# Tuning a helical minibinder against a Burkholderia DUF2384 protein

The starting design is a 73-residue minibinder that lays two helices against a DUF2384 domain-containing protein from Burkholderia. All structures and binding outcomes here are computed predictions, not laboratory measurements.

Target sequence: MSLVTPEAVAAVTELRPVPHMLAELGALVCGGLPKSALRAGVEHATQLADAQRALLGRIIPEAIYKRRRDRLTRDESEKTERLVRIVATTTSVWSDESDACGFLSTPHPELEGLALLDVALSEFGARRVEELL

Starting binder: MSALEILYAPMYRLYEFLLEGKEEAARIIREAEEGSEADRAARRHYEQTLALIRAMEIILRSLKRQVEEERRQ

A model of the two together, with the target as the first chain:
């Protein structure tokens, strides 16, 4: 299975109807993913409640998440999709989900202290890596 | 087998998967109508994937140097 497939993202986030093309997934993201997609995504990333809360908070402040009725914003949904994609890709490579999540969260001195999750979830993190090259 | 060498294999495999994802996104960008939802989605995916690829290249290059330094001691 291709790691960019919309079905893989949908499986983690439990999206319905299941998107089969990147354009279909893009439209769902543009229209706002259900808030449950973010919860499902962080639950796939780790079983530790404190880690789930921290990861969720990097995408949407907890107070705002609690008040949100149904849908994430487009920006929150884009970050949710990025999270799910890198988690699914990394866990497919490591035999232990905890090791995979640990790797994604590890700060690297070579990246001025950024972790791969910082690169995946932050436009500034991505630009920082570009400046290092 | 050192701990560094054990970490290298899954990290390189992740890097390879990211390269494949970049190429798939690039294909969609070439095929999609400019300004469409598919175009926008694929371009965001391409940029995220490229940033991760570059991060992995920095990390893997550093790991390779460390392995080579250990071999000289």
């Amino acid at each position: 299975m291709s790691l960019v497939t919309p079905e893989a993202v949908a499986a983690v986030t439990e999206l319905r109807p299941v998107p089969h093309m990147l354009a279909e997934l893009g439209a769902l993201v543009c229209g706002g993913l259900p808030k449950s997609a973010l919860r499902a995504g962080v639950e796939h990333a780790t079983q530790l409640a404190d880690a789930q809360r921290a990861l969720l908070g990097r995408i949407i402040p907890e107070a705002i998440y609690k008040r949100r009725r149904d849908r994430l914003t487009r920006d929150e949904s884009e970050k949710t999709e990025r999270l799910v994609r890198i988690v699914a890709t990394t866990t497919s490579v490591w035999s232990d989900e905890s090791d995979a999540c640990g790797f994604l969260s590890t700060p690297h001195p070579e990246l001025e202290g950024l972790a791969l999750l910082d690169v995946a979830l932050s436009e500034f993190g991505a630009r920082r890596v570009e400046e290092l090259l | 087998m050192s701990a560094l060498e054990i970490l290298y294999a899954p990290m390189y495999r992740l890097y390879e998967f990211l390269l494949e994802g970049k190429e798939e996104a690039a294909r969609i960008i070439r095929e999609a109508e400019e300004g469409s939802e598919a175009d926008r989605a694929a371009r965001r995916h391409y940029e995220q994937t490229l940033a991760l690829i570059r991060a992995m290249e920095i990390i893997l290059r550093s790991l390779k140097r460390q392995v080579e330094e250990e071999r000289r001691q």

On the binder's first helix, P10, M11, L14 and F17 cover a patch formed by target T89, V93, W94 and F103. On its second, L52, A55, M56, I58 and I59 meet a hydrophobic surface that includes target L111, L116 and V119. This design is the initial running best, and each candidate is built on the running best and compared with it.

## F17Y and I58F

Binder F17 rests on target T89 and V93, and binder I58 on target E110, L111, L132 and L133. With both enlarged, predicted binding is far weaker. No reliable pose emerges, so contacts cannot show which mutation is responsible.

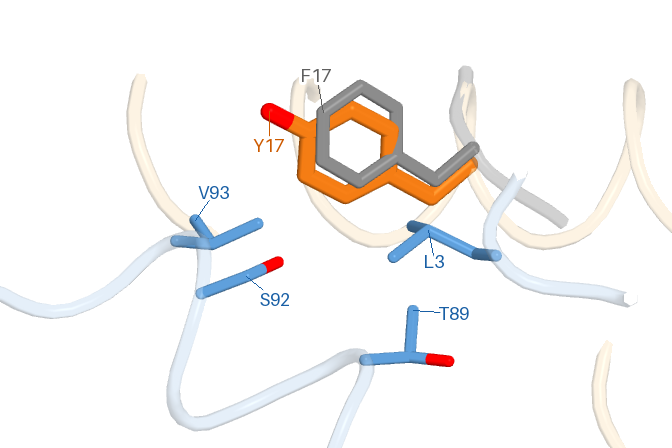
F17Y overlaid on the earlier pose, with the old side chain gray, the new one orange, and target L3, T89, S92 and V93 blue. Only one of the repeated predictions is pictured each time, with dashes for its possible hydrogen bonds; the text goes by what most predictions agree on, which may be fewer bonds.

## A42V

Binder A42 only grazes target L22. Valine leaves predicted binding essentially unchanged. It too only brushes that leucine, suggesting a peripheral position, and alanine stays.

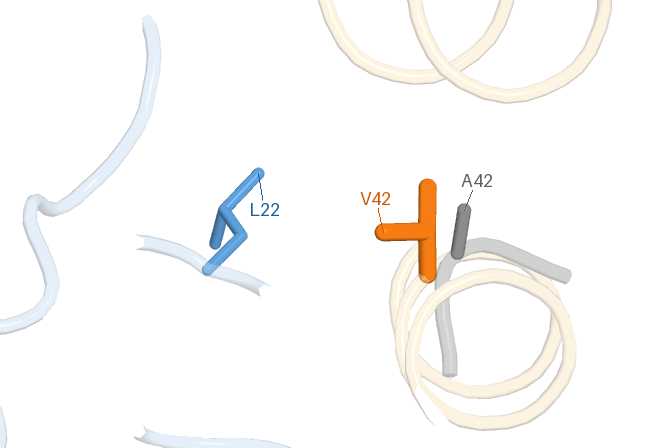
A42V beside target L22.

## P10V and Q48V

Valines replace binder P10, which touches target W94, and binder Q48, which lies against target R82. The candidate underperforms badly in silico and has no dependable pose. Valine's branched side chain suits helices poorly, which may contribute.

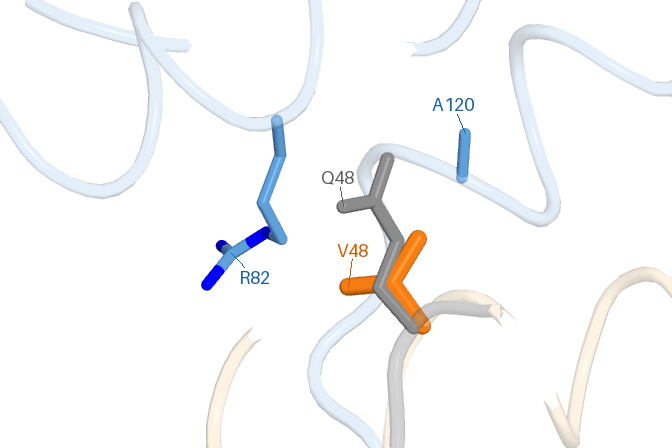
Q48V with target R82 and A120.

## A51L and L52Y

Binder A51 contacts target A126, while binder L52 nestles among target I86, L116, V119 and A120. The pair is predicted to weaken binding greatly. The binder cannot be placed with confidence; a bulky, polar-tipped tyrosine may fit this hydrophobic hollow poorly, though neither mutation is isolated.

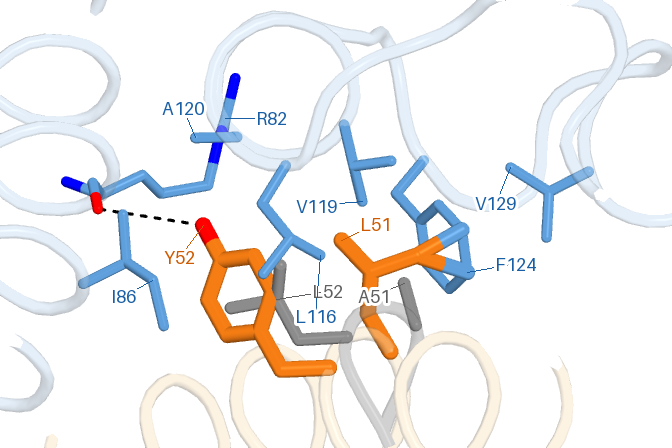
L52Y and A51L amid target I86, L116, V119, A120 and V129.

## M11A

Binder M11 leans on target W94 and F103. Trimmed to alanine, the design is predicted to bind more tightly and becomes the running best. A11 still touches target F103, binder L7 now reaches both aromatic residues, and binder L14 gains target T90, although binder R13 loses its hydrogen bond to the backbone of target V93. A smaller side chain probably lets its neighbours settle closer.

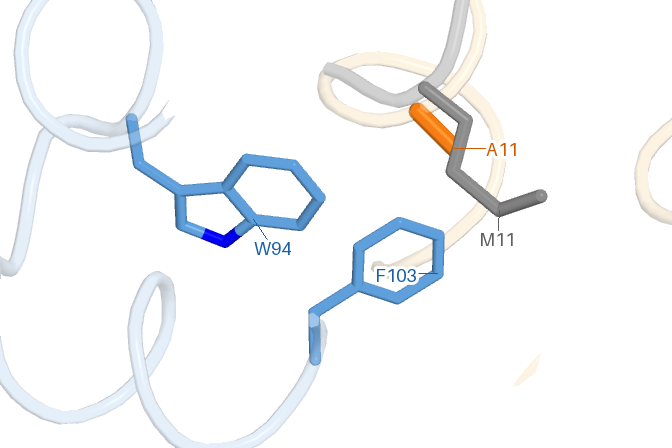
M11A next to target W94 and F103.

## L14F and F17N

Binder L14 now contacts target T89, T90 and F103, and binder F17 contacts target M1, S2, T89 and V93. Predicted binding holds level after both mutations, and neither is kept. F14 adds target I86, while N17 trades its packing for a hydrogen bond to target S92, so gain and loss may cancel.

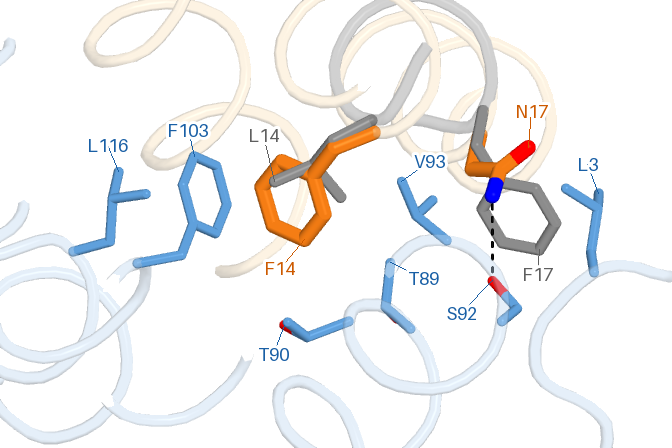
L14F and F17N with target T89, T90, S92, V93 and F103.

## P10V and I58V

Binder P10 sits against target W94, and binder I58 against target E110, L111 and L133. With valine at both, the modelled interface deteriorates sharply, leaving no trustworthy pose. P10V has now appeared in two large losses, but so has a change at position 58, so either could be the cause.

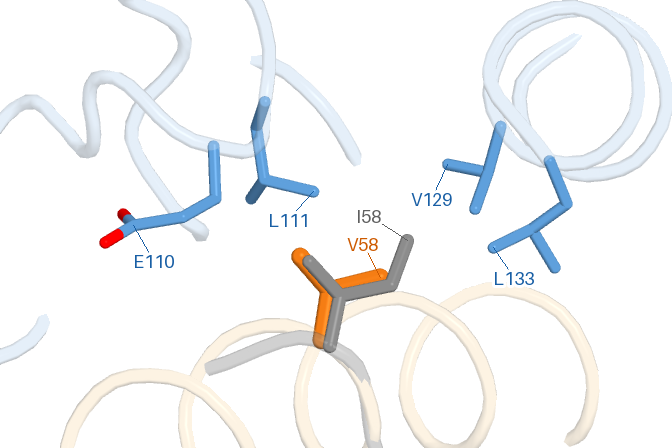
I58V overlaid on the earlier pose, near target E110, L111, V129 and L133.

## A11Y and I59V

Binder A11 touches target F103, and binder I59 spans target F103, H108 and L111. This candidate is predicted to bind more weakly. Y11 forms a hydrogen bond to target H108, but V59 loses target F103, and binder L7 loses target W94 and F103. Restoring bulk at position 11 may undo the closer fit, a reminder that a new hydrogen bond need not repay lost packing.

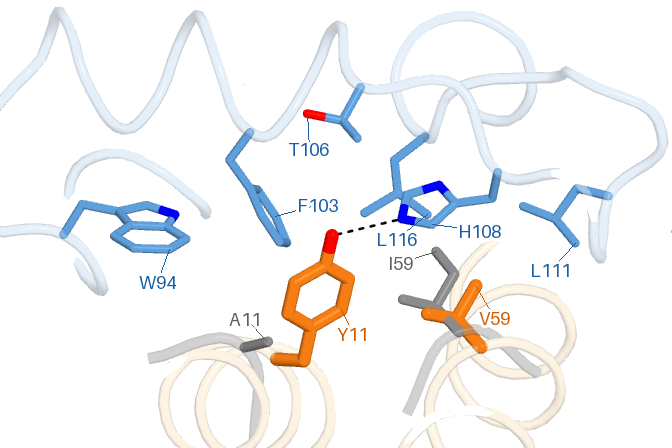
A11Y and I59V among target W94, F103, H108 and L111.

## L7F and R54P

Binder L7 lies on target W94 and F103, and binder R54 on target V129. The mutations make little difference in silico and are dropped. F7 meets target W94 and D99, and P54 retains target V129. Proline usually disrupts helices, and the contacts do not explain its tolerance here.

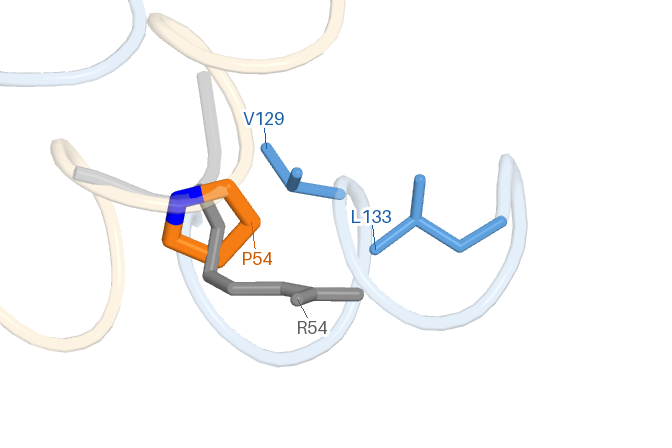
R54P beside target V129 and L133.

## I59Y

Tyrosine replaces binder I59, against target F103, H108 and L111. Predicted binding is weaker. Y59 keeps the first two but loses target L111, and binder L7, A11 and L14 each shed a contact. The ring probably fits less well and shifts the first helix.

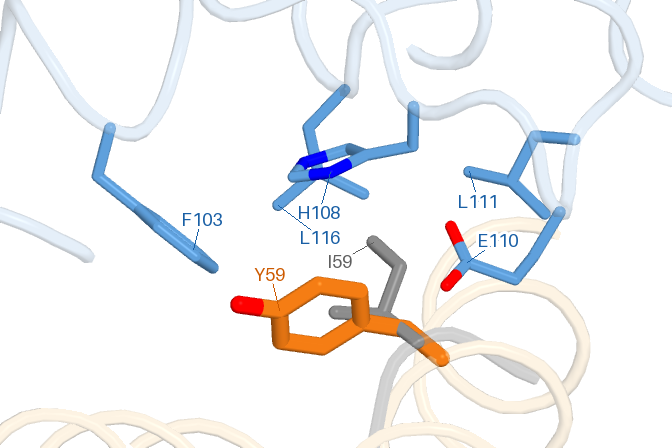
I59Y with target F103, H108, E110 and L111.

## F17L and H45E

Binder F17 covers target M1, S2, T89 and V93; binder H45 touches target L22 and hydrogen-bonds to target E81 and R85. The candidate performs on a par with the running best in silico and is set aside. L17 keeps target T89 and V93, while E45 scarcely reaches target R85. The histidine's hydrogen bonds therefore seem dispensable in this pairing.

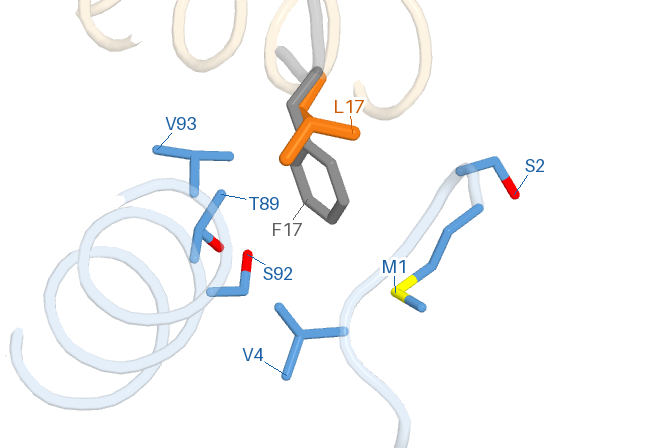
F17L near target M1, S2, T89 and V93.

## P10K and A51L

Binder P10 contacts target W94, and binder A51 now abuts target G125. The modelled interface improves, and both mutations join M11A in the running best. K10 still lies on target W94, as lysine's long hydrocarbon stem allows, and L51 lightly brushes target V119, V129, E130 and L133. These contacts do not clearly explain the gain, but tolerance of A51L points to L52Y as the likelier cause of their earlier joint loss.

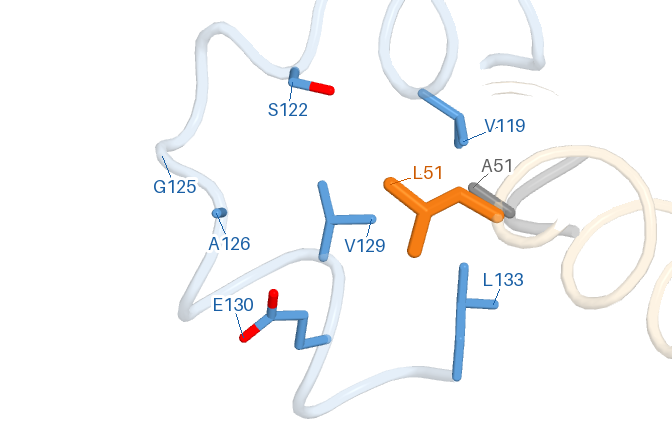
A51L surrounded by target V119, G125, A126, V129, E130 and L133.

## L18F and Q48W

Binder L18 has no lasting contact with the target, and binder Q48 touches only target R82. Together the mutations are predicted to strengthen binding, and both are carried forward. F18 reaches target I86, T89 and L116. W48 spreads over target R82, R85, I86 and A120, hydrogen-bonding to that alanine's backbone. Both rings plausibly fill unused space around target I86, though their contributions cannot be separated.

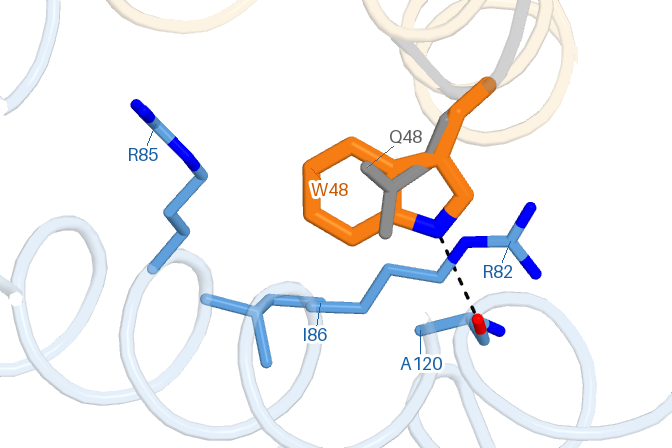
Q48W with target R82, R85, I86 and A120.

## A38S

Binder A38 makes only glancing contact with target A23. With serine, predicted binding is much the same, so alanine stays. The contact remains marginal, and the hydroxyl apparently finds no useful partner.

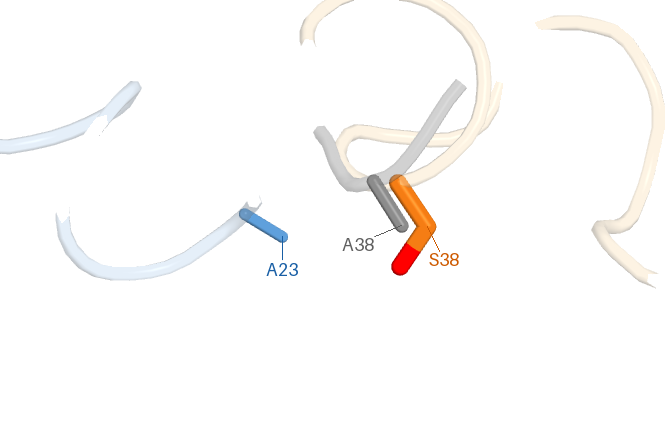
A38S beside target A23.

## L14F and F17I

Binder L14 sits among target T89, T90, W94 and F103, and binder F17 on target T89 and V93. The pair underperforms in silico. F14 adds target I86, L104 and L116, while I17 exchanges target V93 for S2. Meanwhile binder F18 loses target L116 and binder W48 loses target I86. F14, tolerated earlier alongside F17N, may now compete with these rings, although F17I could also be responsible.

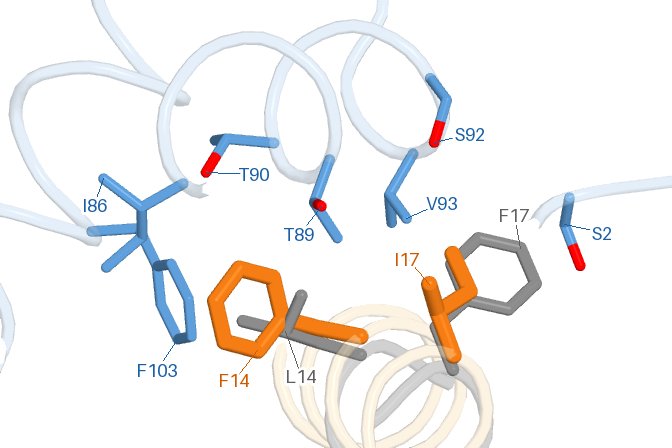
L14F and F17I with target I86, T89, T90, V93 and F103.

## A55M and I59Q

Binder A55 tucks against target L111 and V119, and binder I59 against target H108 and L111. Predicted binding is much weaker after these mutations. M55 adds target L116 and V129, but Q59 loses target L111. Binder F18 also loses target I86 and L116, and binder W48 its hydrogen bond. Methionine may wedge the surfaces apart, while glutamine brings polarity to a hydrophobic site.

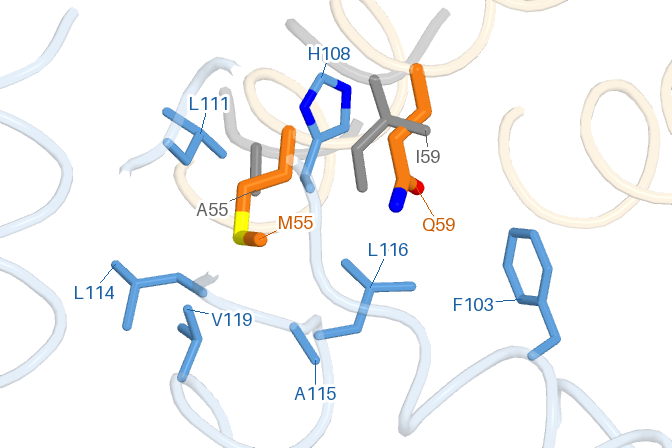
A55M and I59Q among target F103, H108, L111, L116 and V119.

## R65L

Binder R65 just skims target E110. Leucine has no appreciable effect on predicted binding and is not kept. It makes no persistent target contact, probably because it lies beyond the interface's edge.

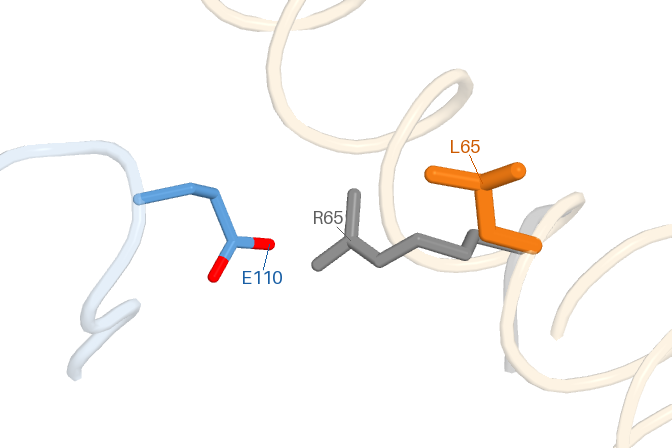
R65L near target E110.

## The best design and what this target wants

The best design carries P10K, M11A, L18F, Q48W and A51L. Its pose is confidently modelled, and it is predicted to bind far more tightly than the start.

Final binder: MSALEILYAKAYRLYEFFLEGKEEAARIIREAEEGSEADRAARRHYEWTLLLIRAMEIILRSLKRQVEEERRQ

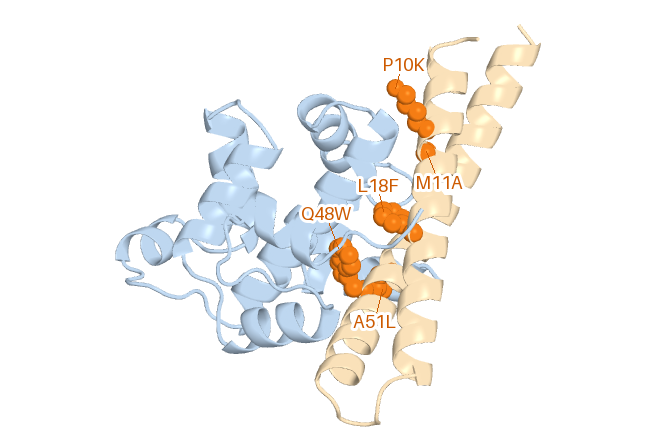
The final complex, with the target pale blue, the binder pale orange and side chains that differ from the start as orange spheres.

On the binder's first helix, the predictions favor a small residue at position 11, with hydrophobic L7, L14 and F17 covering target T89, T90, V93, W94 and F103. Binder position 10 accepts lysine, and position 17 allows some variation. Aromatic rings at binder positions 18 and 48 are favored as a pair around target I86.

On the second helix, they favor leucines at 51 and 52, alanine at 55 and isoleucines at 58 and 59, along the surface around target L111, L116 and V119. Polar contacts flank this core: binder R44 forms a salt bridge with target E78, and binder S62 a hydrogen bond with target E110.

The predictions argue against tyrosine at binder position 59. Less certainly, because the mutations came in pairs, they also discourage valine at 10, extra bulk at 52 or 55, replacing I58, and a ring at 14 once F18 and W48 are present. The changes tried at peripheral positions 38, 42 and 65 offer little. Added contacts appear to help only when the neighbouring side chains can still fit.